# Side-chain substitutions in a nanobody against a SWIM-type domain

The starting design is a 119-residue nanobody (VHH) modelled against a SWIM-type domain-containing protein from Sulfolobaceae.

Target sequence: MLYVSRNGKVRINYLKREDSLLIAKGEVASSSKPNVFHKVEIVYSFEKKYLIRGSCDCEISSFYGICKHQLMLLYVSLRARKKISKTL

Starting design: QVQLQESGGGLVQSGGSLRLSCAASRNLSDALFMGWYRQAPGNQRELVASIIFTGQINYVDSVKGRFTISRDIAENTVYLQMNSLNPEDTAVYYCKGIFVEDGLVADYWGKGTQVTVSS

Predicted complex (target, then binder):
Amino acid sequence: MLYVSRNGKVRINYLKREDSLLIAKGEVASSSKPNVFHKVEIVYSFEKKYLIRGSCDCEISSFYGICKHQLMLLYVSLRARKKISKTL
Amino acid sequence: QVQLQESGGGLVQSGGSLRLSCAASRNLSDALFMGWYRQAPGNQRELVASIIFTGQINYVDSVKGRFTISRDIAENTVYLQMNSLNPEDTAVYYCKGIFVEDGLVADYWGKGTQVTVSS
């Protein structure tokens, strides 16, 4: 586990930058089910400023497969990257 | 709590244009997602257009080339420019926002604005 958010609701297990891509894998707390975490993966392009792909084991779908758990993982990963520059 | 207020709906003839606005009571710099949804009677609410905090924009295929989402962070407002309207675009249009609140995320919906396209 590379990073846990202040409230413990986001956990990053893998965070790597490969060229222009940020690859993050982690867990995001369910908003509806106590003590449940969703497994989330994202690939983001810094060059395109674009979430290339993502997955989440939640049943909630978002616009073109983007759910709030993927967005939260991306948000936290971008902030954690700035704080932990050695690991990126 | 965030309030979202839509405006700009109304009645328009086929081929016409409307611009919807969604004013947020909170700074859009805290928004992970802003989107426009629509719901016609008897149908499920569907996403029409969205913009996320990175600037990524997505549209449903049926509106590509006709609709444009944009935002003005200084005015805390999201827009939907709707051109070449047809009767199938008739629906209540809703603004949705996902905001970061103390390390959590919260969803907010506007009350909706009616768009009616006559043939």
């Amino acid at each position: 586990m590379l990073y846990v958010s202040r409230n413990g609701k986001v956990r990053i297990n893998y965070l790597k930058r490969e060229d222009s891509l940020l690859i993050a894998k982690g867990e995001v707390a369910s908003s509806s089910k106590p003590n449940v975490f969703h497994k989330v993966e994202i690939v983001y392009s810094f060059e395109k400023k674009y979430l290339i792909r993502g997955s989440c084991d939640c049943e909630i779908s978002s616009f073109y497969g983007i759910c709030k758990h993927q967005l939260m993982l991306l948000y936290v990963s971008l902030r954690a990257r700035k704080k932990i520059s050695k690991t990126l | 709590q965030v309030q979202l207020q839509e405006s700009g709906g109304g009645l328009v003839q086929s081929g016409g244009s409307l611009r919807l606005s969604c004013a947020a009571s909170r700074n859009l710099s805290d928004a992970l997602f802003m989107g426009w949804y629509r719901q016609a009677p008897g149908n499920q609410r569907e996403l029409v257009a969205s913009i996320i905090f990175t600037g990524q924009i997505n549209y449903v295929d049926s509106v590509k080339g006709r609709f444009t989402i944009s935002r003005d962070i200084a005015e805390n407002t999201v827009y939907l420019q709707m051109n070449s309207l047809n009767p199938e675009d008739t629906a209540v249009y809703y603004c949705k926002g996902i905001f970061v609140e103390d390390g959590l995320v919260a969803d907010y919906w506007g009350k909706g604005t009616q768009v009616t396209v006559s043939s």

All three binder CDRs meet a helical face of the target that includes Lys68, Leu71, Met72, Leu74, Tyr75 and Leu78. CDR2 also reaches the target's strand residues Tyr44, Tyr50 and Leu51 and, with the framework, its loop residues Phe63 and Tyr64.

Structures and binding effects alike are computed, not measured, and may be mistaken. Numbering is sequential along each chain. Each variant is made from, and compared with, the best design so far, the incumbent.

## 1. Positions 53, 59, 100 and 104

With Phe53 to Trp and Tyr59 to His in CDR2, plus Val100 to Met and Leu104 to Asn in CDR3, computed binding goes down sharply. No reliable pose emerges. The original residues meet the target's helix (Phe53, Val100), Tyr64 (Tyr59) and Lys9 (Leu104), and no single substitution can be blamed.

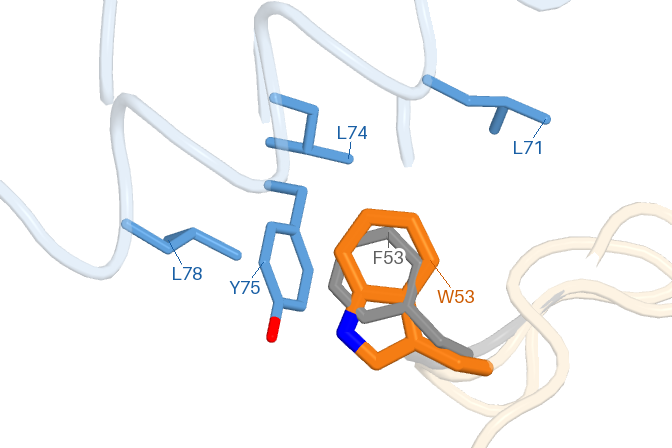
Phe53 to Trp beside target Leu71, Leu74, Tyr75 and Leu78, with the old side chain gray, the new one orange and target residues blue. Here and below, any dashes link polar atoms that lie close in one sampled model; the text counts only contacts that most of the models share.

## 2. Position 32

Leu32 to Ser, in CDR1, comes out far behind in the prediction. Leucine rests against target Leu71, Met72 and Tyr75, whereas the variant cannot be placed with confidence. Small, polar serine probably leaves this hydrophobic patch uncovered.

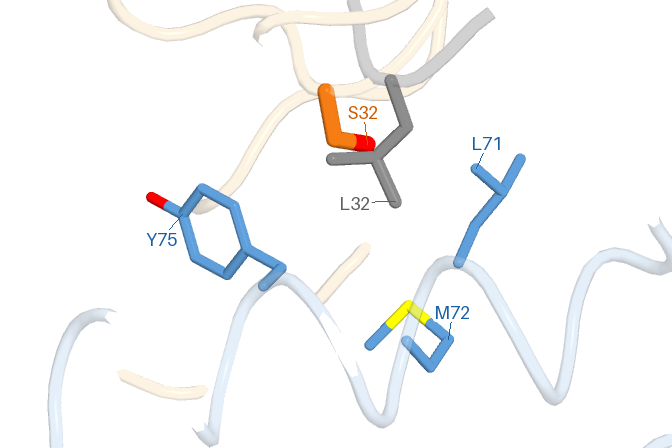
Leu32 to Ser with target Leu71, Met72 and Tyr75.

## 3. Position 50

Ser50 to Trp, in CDR2, improves predicted binding and is carried forward. Serine touches target Phe63, while the indole lies against Ile66, plausibly burying more nonpolar surface. Binder Tyr37, Gln44 and Arg45 gain contacts with target Phe63 or Tyr64, as binder Asn58 and Val60 lose their respective packing and hydrogen bond with Tyr64.

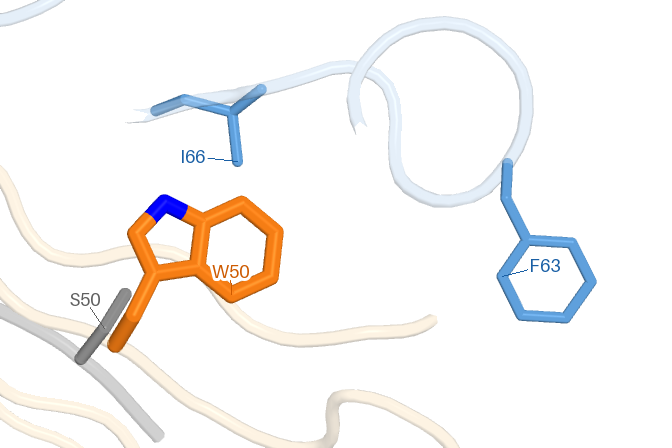
Ser50 to Trp with target Phe63 and Ile66.

## 4. Positions 53, 54, 100 and 105

Phe53 to Ile and Thr54 to Tyr in CDR2, with Val100 to Tyr and Val105 to Trp in CDR3, greatly reduce predicted binding. The pose becomes uncertain. Removing an aromatic ring from the target helix while enlarging the residues facing target Tyr44, Tyr75 and Met72 may spoil the fit.

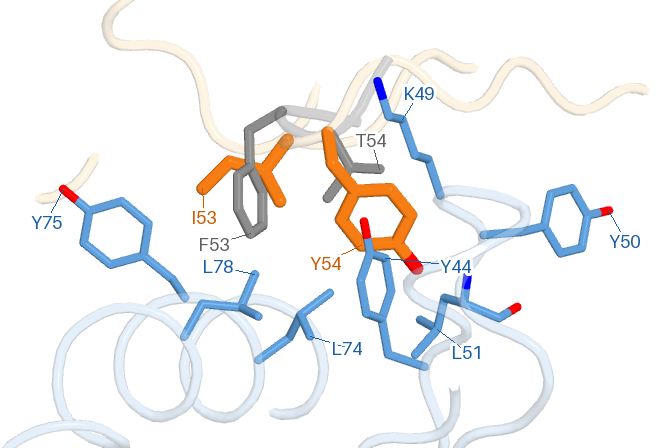
Thr54 to Tyr and Phe53 to Ile, laid onto the earlier pose, with target Tyr44, Tyr50, Leu74 and Tyr75.

## 5. Position 54

For Thr54 to Arg, in CDR2, computed binding goes down steeply. Threonine sits against target Tyr44, but arginine yields no dependable pose. Its length and charge may suit this largely nonpolar site poorly.

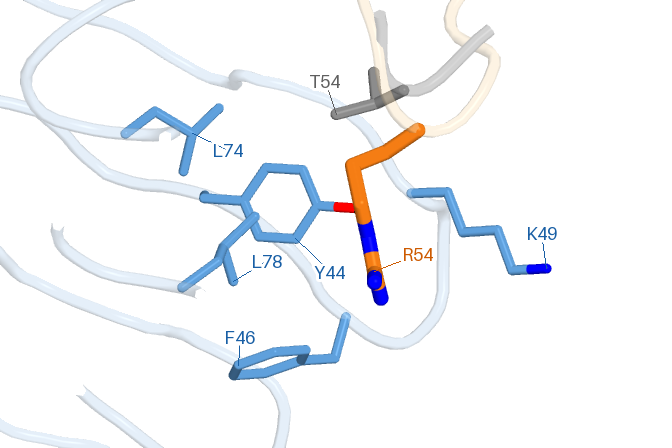
Thr54 to Arg with target Tyr44, Lys49, Leu74 and Leu78.

## 6. Positions 32, 52, 103 and 105

Leu32 to Ala (CDR1), Ile52 to Met (CDR2), and Gly103 to Lys and Val105 to Ile (CDR3) together fall far behind in the prediction. No convincing complex forms. The replaced residues meet the target helix or, for Gly103, target Asn7. Shortening Leu32 is a plausible cause, given variant 2, but is not isolated here.

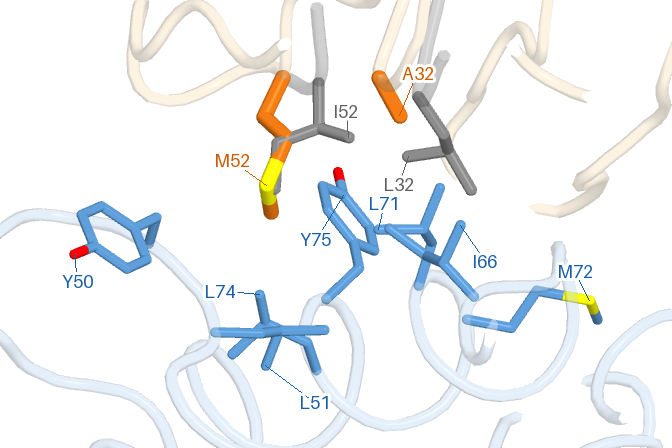
Ile52 to Met and Leu32 to Ala with target Leu71, Met72 and Tyr75.

## 7. Position 100

Val100 to Tyr, in CDR3, reduces predicted binding. Both side chains contact target Tyr75, but binder Leu32 loses target Met72. The larger ring may disturb neighbouring packing without adding a partner.

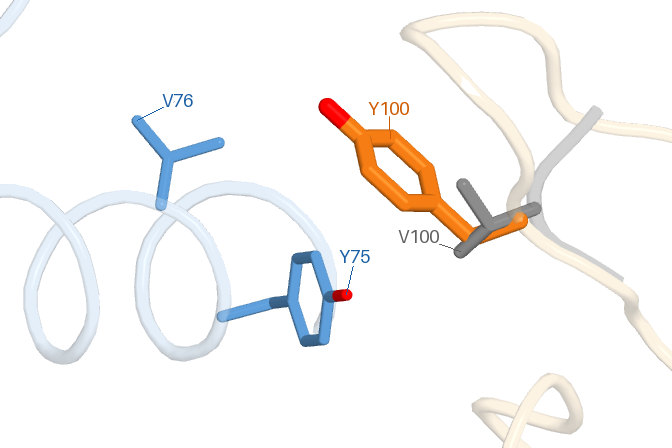
Val100 to Tyr with target Tyr75 and Val76.

## 8. Position 54

Thr54 to Leu, in CDR2, comes out behind in the prediction. Leucine keeps target Tyr44 and also reaches Leu74 and Leu78, so the contacts do not explain the loss.

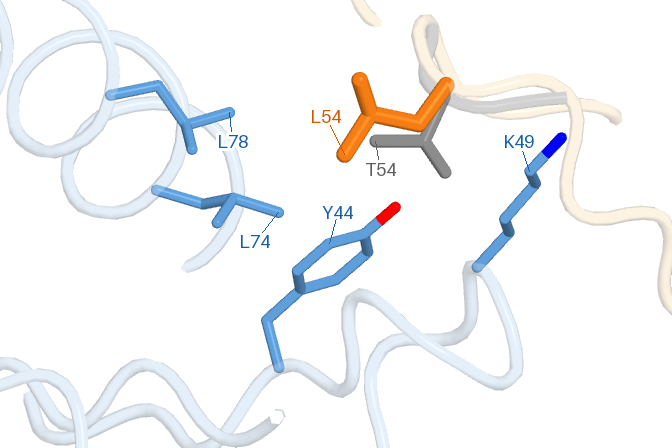
Thr54 to Leu with target Tyr44, Lys49, Leu74 and Leu78.

## 9. Position 105

Val105 to Ile, in CDR3, leaves predicted binding essentially unchanged, and valine stays. Isoleucine retains target Met72 and adds Lys68. The extra carbon seems tolerated but of little use.

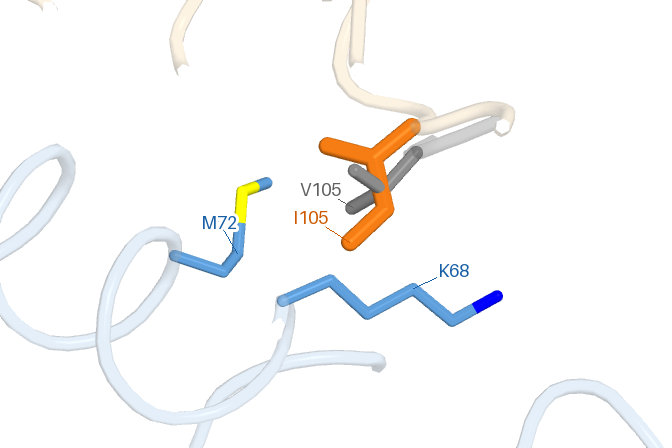
Val105 to Ile with target Lys68 and Met72.

## 10. Position 106

With Ala106 to Pro, in CDR3, computed binding goes up, giving a new incumbent. Alanine has no stable target contact, and proline only grazes target Lys68. Binder Val105 gains a backbone hydrogen bond to Lys68, while Val100 loses target Tyr75. A more constrained residue may help by steadying the loop.

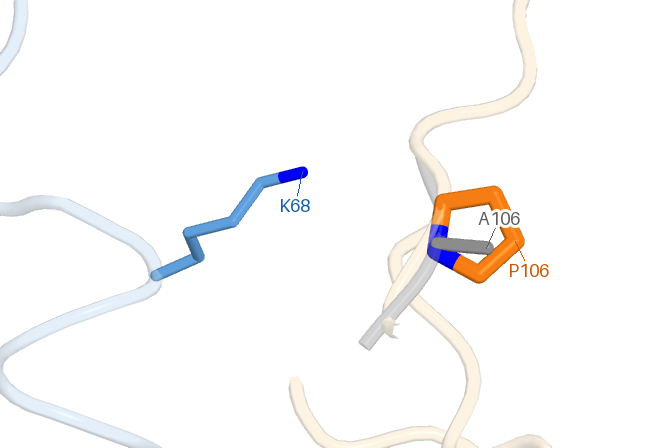
Ala106 to Pro with target Lys68.

## 11. Positions 52, 98, 105 and 107

Ile52 to Thr in CDR2, with Ile98 to Leu, Val105 to Ala and Asp107 to Asn in CDR3, greatly reduces predicted binding. Thr52 and Leu98 keep target Leu71 and Lys68, respectively. However, neutral Asn107 loses the salt bridge to Lys68, and Ala105 only brushes Lys68 and Met72. The pose shifts, and new hydrogen bonds to target Lys49 and Asn7 apparently cannot compensate.

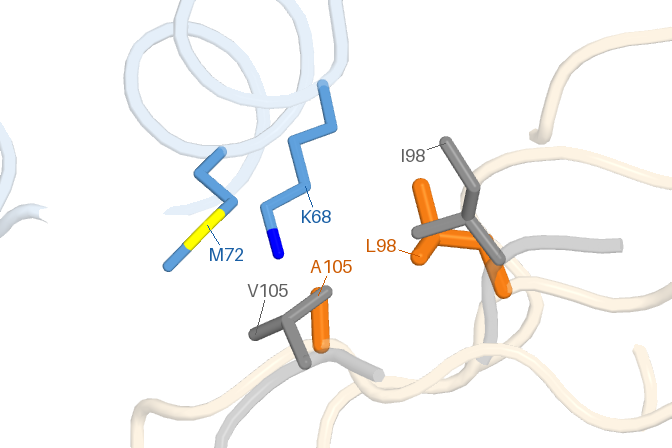
Val105 to Ala and Ile98 to Leu with target Lys68 and Met72.

## 12. Positions 33, 53, 98 and 107

Combining Phe33 to Met (CDR1), Phe53 to His (CDR2), and Ile98 to Ala and Asp107 to Gly (CDR3) sends computed binding far down. The placement is unreliable. Both phenylalanines contact the target helix, while Ile98 and Asp107 hold its Lys68, so lost packing and lost charge pairing may both contribute.

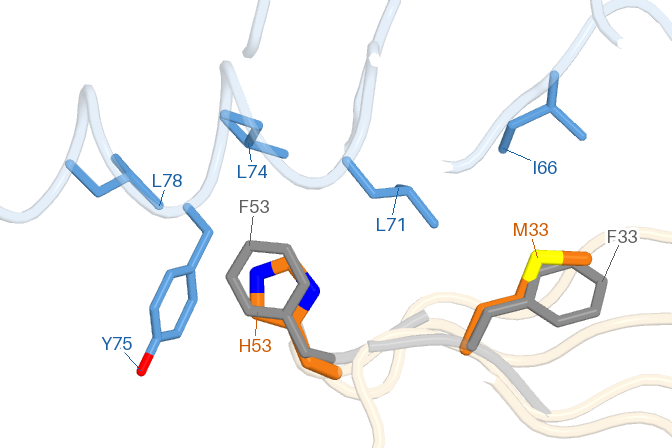
Phe53 to His and Phe33 to Met, laid onto the earlier pose, with target Leu71, Leu74, Tyr75 and Leu78.

## 13. Positions 33, 52, 54 and 98

Phe33 to Met (CDR1), Ile52 to Leu and Thr54 to Ile (CDR2), and Ile98 to Trp (CDR3) come out ahead in the prediction, and all are retained. Ile54 extends from target Tyr44 to Tyr50 and Leu74, and Trp98 from target Lys68 to Cys67 and Leu71. Leu52 keeps Leu71, which Met33 only skims.

The pose shifts: binder Leu47 and Trp50 gain target Phe63, Phe53 gains Leu71, and the framework contacts added in variant 3 disappear. Broader hydrophobic coverage may explain the gain, but no substitution can be credited alone.

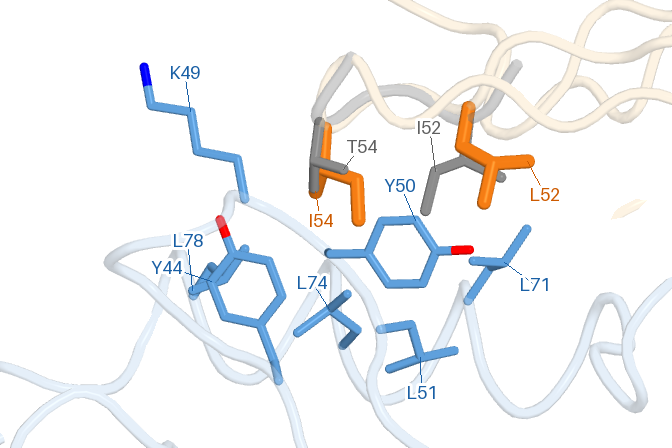
Thr54 to Ile and Ile52 to Leu with target Tyr44, Tyr50, Leu71 and Leu74.

## 14. Positions 52, 54, 58 and 103

Predicted binding is much reduced by Leu52 to Arg, Ile54 to Pro and Asn58 to Leu in CDR2, with Gly103 to Ser in CDR3. Arg52 trades target Leu71 for Ile66, and Pro54 trades Tyr50 and Leu74 for Lys49. Leu58 loses asparagine's hydrogen bond to target Tyr50 and its contacts with Phe63 and Tyr64, while Ser103 remains peripheral. Binder Gln56 also loses its bond to target Leu51, suggesting broad disruption of CDR2.

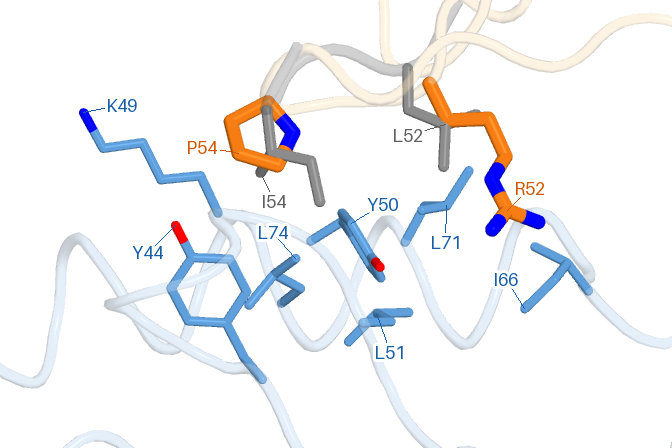
Ile54 to Pro and Leu52 to Arg with target Tyr44, Lys49, Ile66 and Leu71.

## 15. Position 53

With Phe53 to Tyr, in CDR2, computed binding goes down. The ring keeps target Leu71, Leu74 and Tyr75 and gains a hydrogen bond to the Tyr75 backbone, but loses Leu78. That bond may not repay placing a hydroxyl among nonpolar residues.

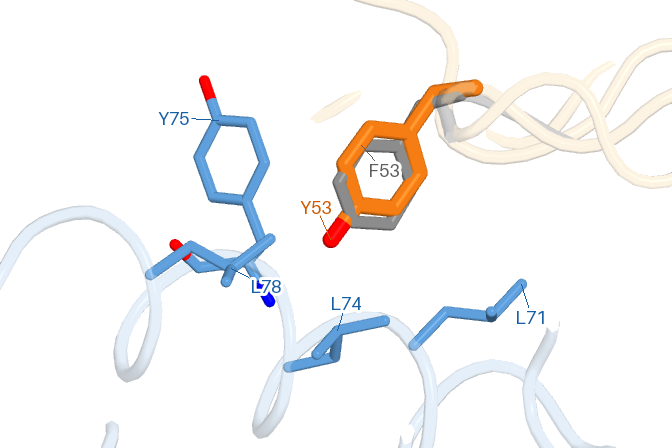
Phe53 to Tyr with target Leu71, Leu74, Tyr75 and Leu78.

## 16. Position 106

Pro106 to Val, in CDR3, comes out about level in the prediction, so proline stays. Its faint contacts with target Ser31 and Lys68 vanish, while binder Leu104 gains Ser31. Beta-branched valine may constrain the loop comparably.

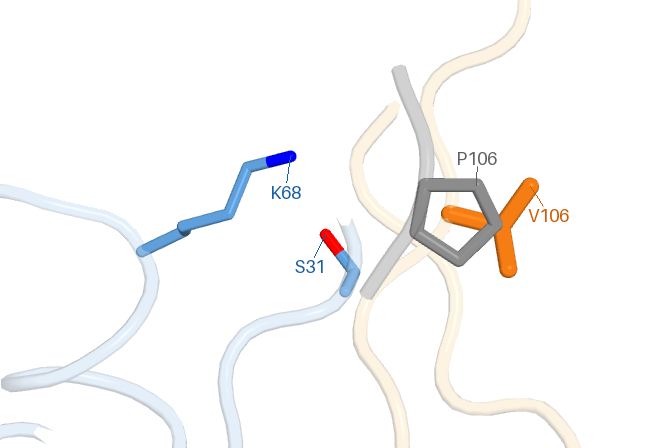
Pro106 to Val with target Ser31 and Lys68.

## 17. Position 32

Leu32 to Asn, in CDR1, sharply reduces predicted binding. Leucine covers target Leu71, Met72 and Tyr75, and without it the pose is again uncertain. Asparagine is close to leucine in size, suggesting that hydrophobic character matters here.

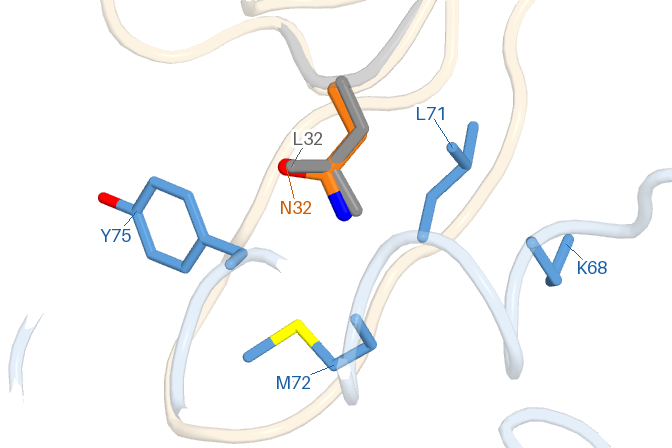
Leu32 to Asn, laid onto the earlier pose, with target Lys68, Leu71, Met72 and Tyr75.

## The final design and what the target favors

The best design is variant 13, which comes out far ahead of the start in the prediction, with a confidently modelled interface. It carries Met33, Trp50, Leu52, Ile54, Trp98 and Pro106.

Final design: QVQLQESGGGLVQSGGSLRLSCAASRNLSDALMMGWYRQAPGNQRELVAWILFIGQINYVDSVKGRFTISRDIAENTVYLQMNSLNPEDTAVYYCKGWFVEDGLVPDYWGKGTQVTVSS

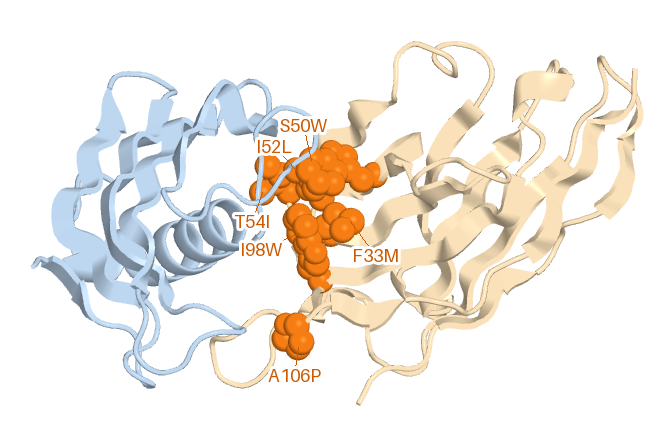
The final complex, with the target pale blue, the binder pale orange and side chains that differ from the start as orange spheres.

The predictions favor hydrophobic coverage of the target helix, most clearly by binder Leu32 against Leu71, Met72 and Tyr75, and by Phe53 reaching Leu78. They also favor Trp50 beside target Phe63 and Ile66. Nonpolar Leu52, Ile54 and Trp98 are supported only as a set with Met33. Proline or valine serves at binder position 106, and valine or isoleucine at 105.

The best model retains polar links from binder Asp107 to target Lys68, Asn58 to Tyr50, and Gln56 to the Leu51 backbone, although none is tested alone. The predictions disfavor polar residues at binder position 32, tyrosine at 53 or 100, and arginine or leucine at 54. Additional contacts do not by themselves improve predicted binding.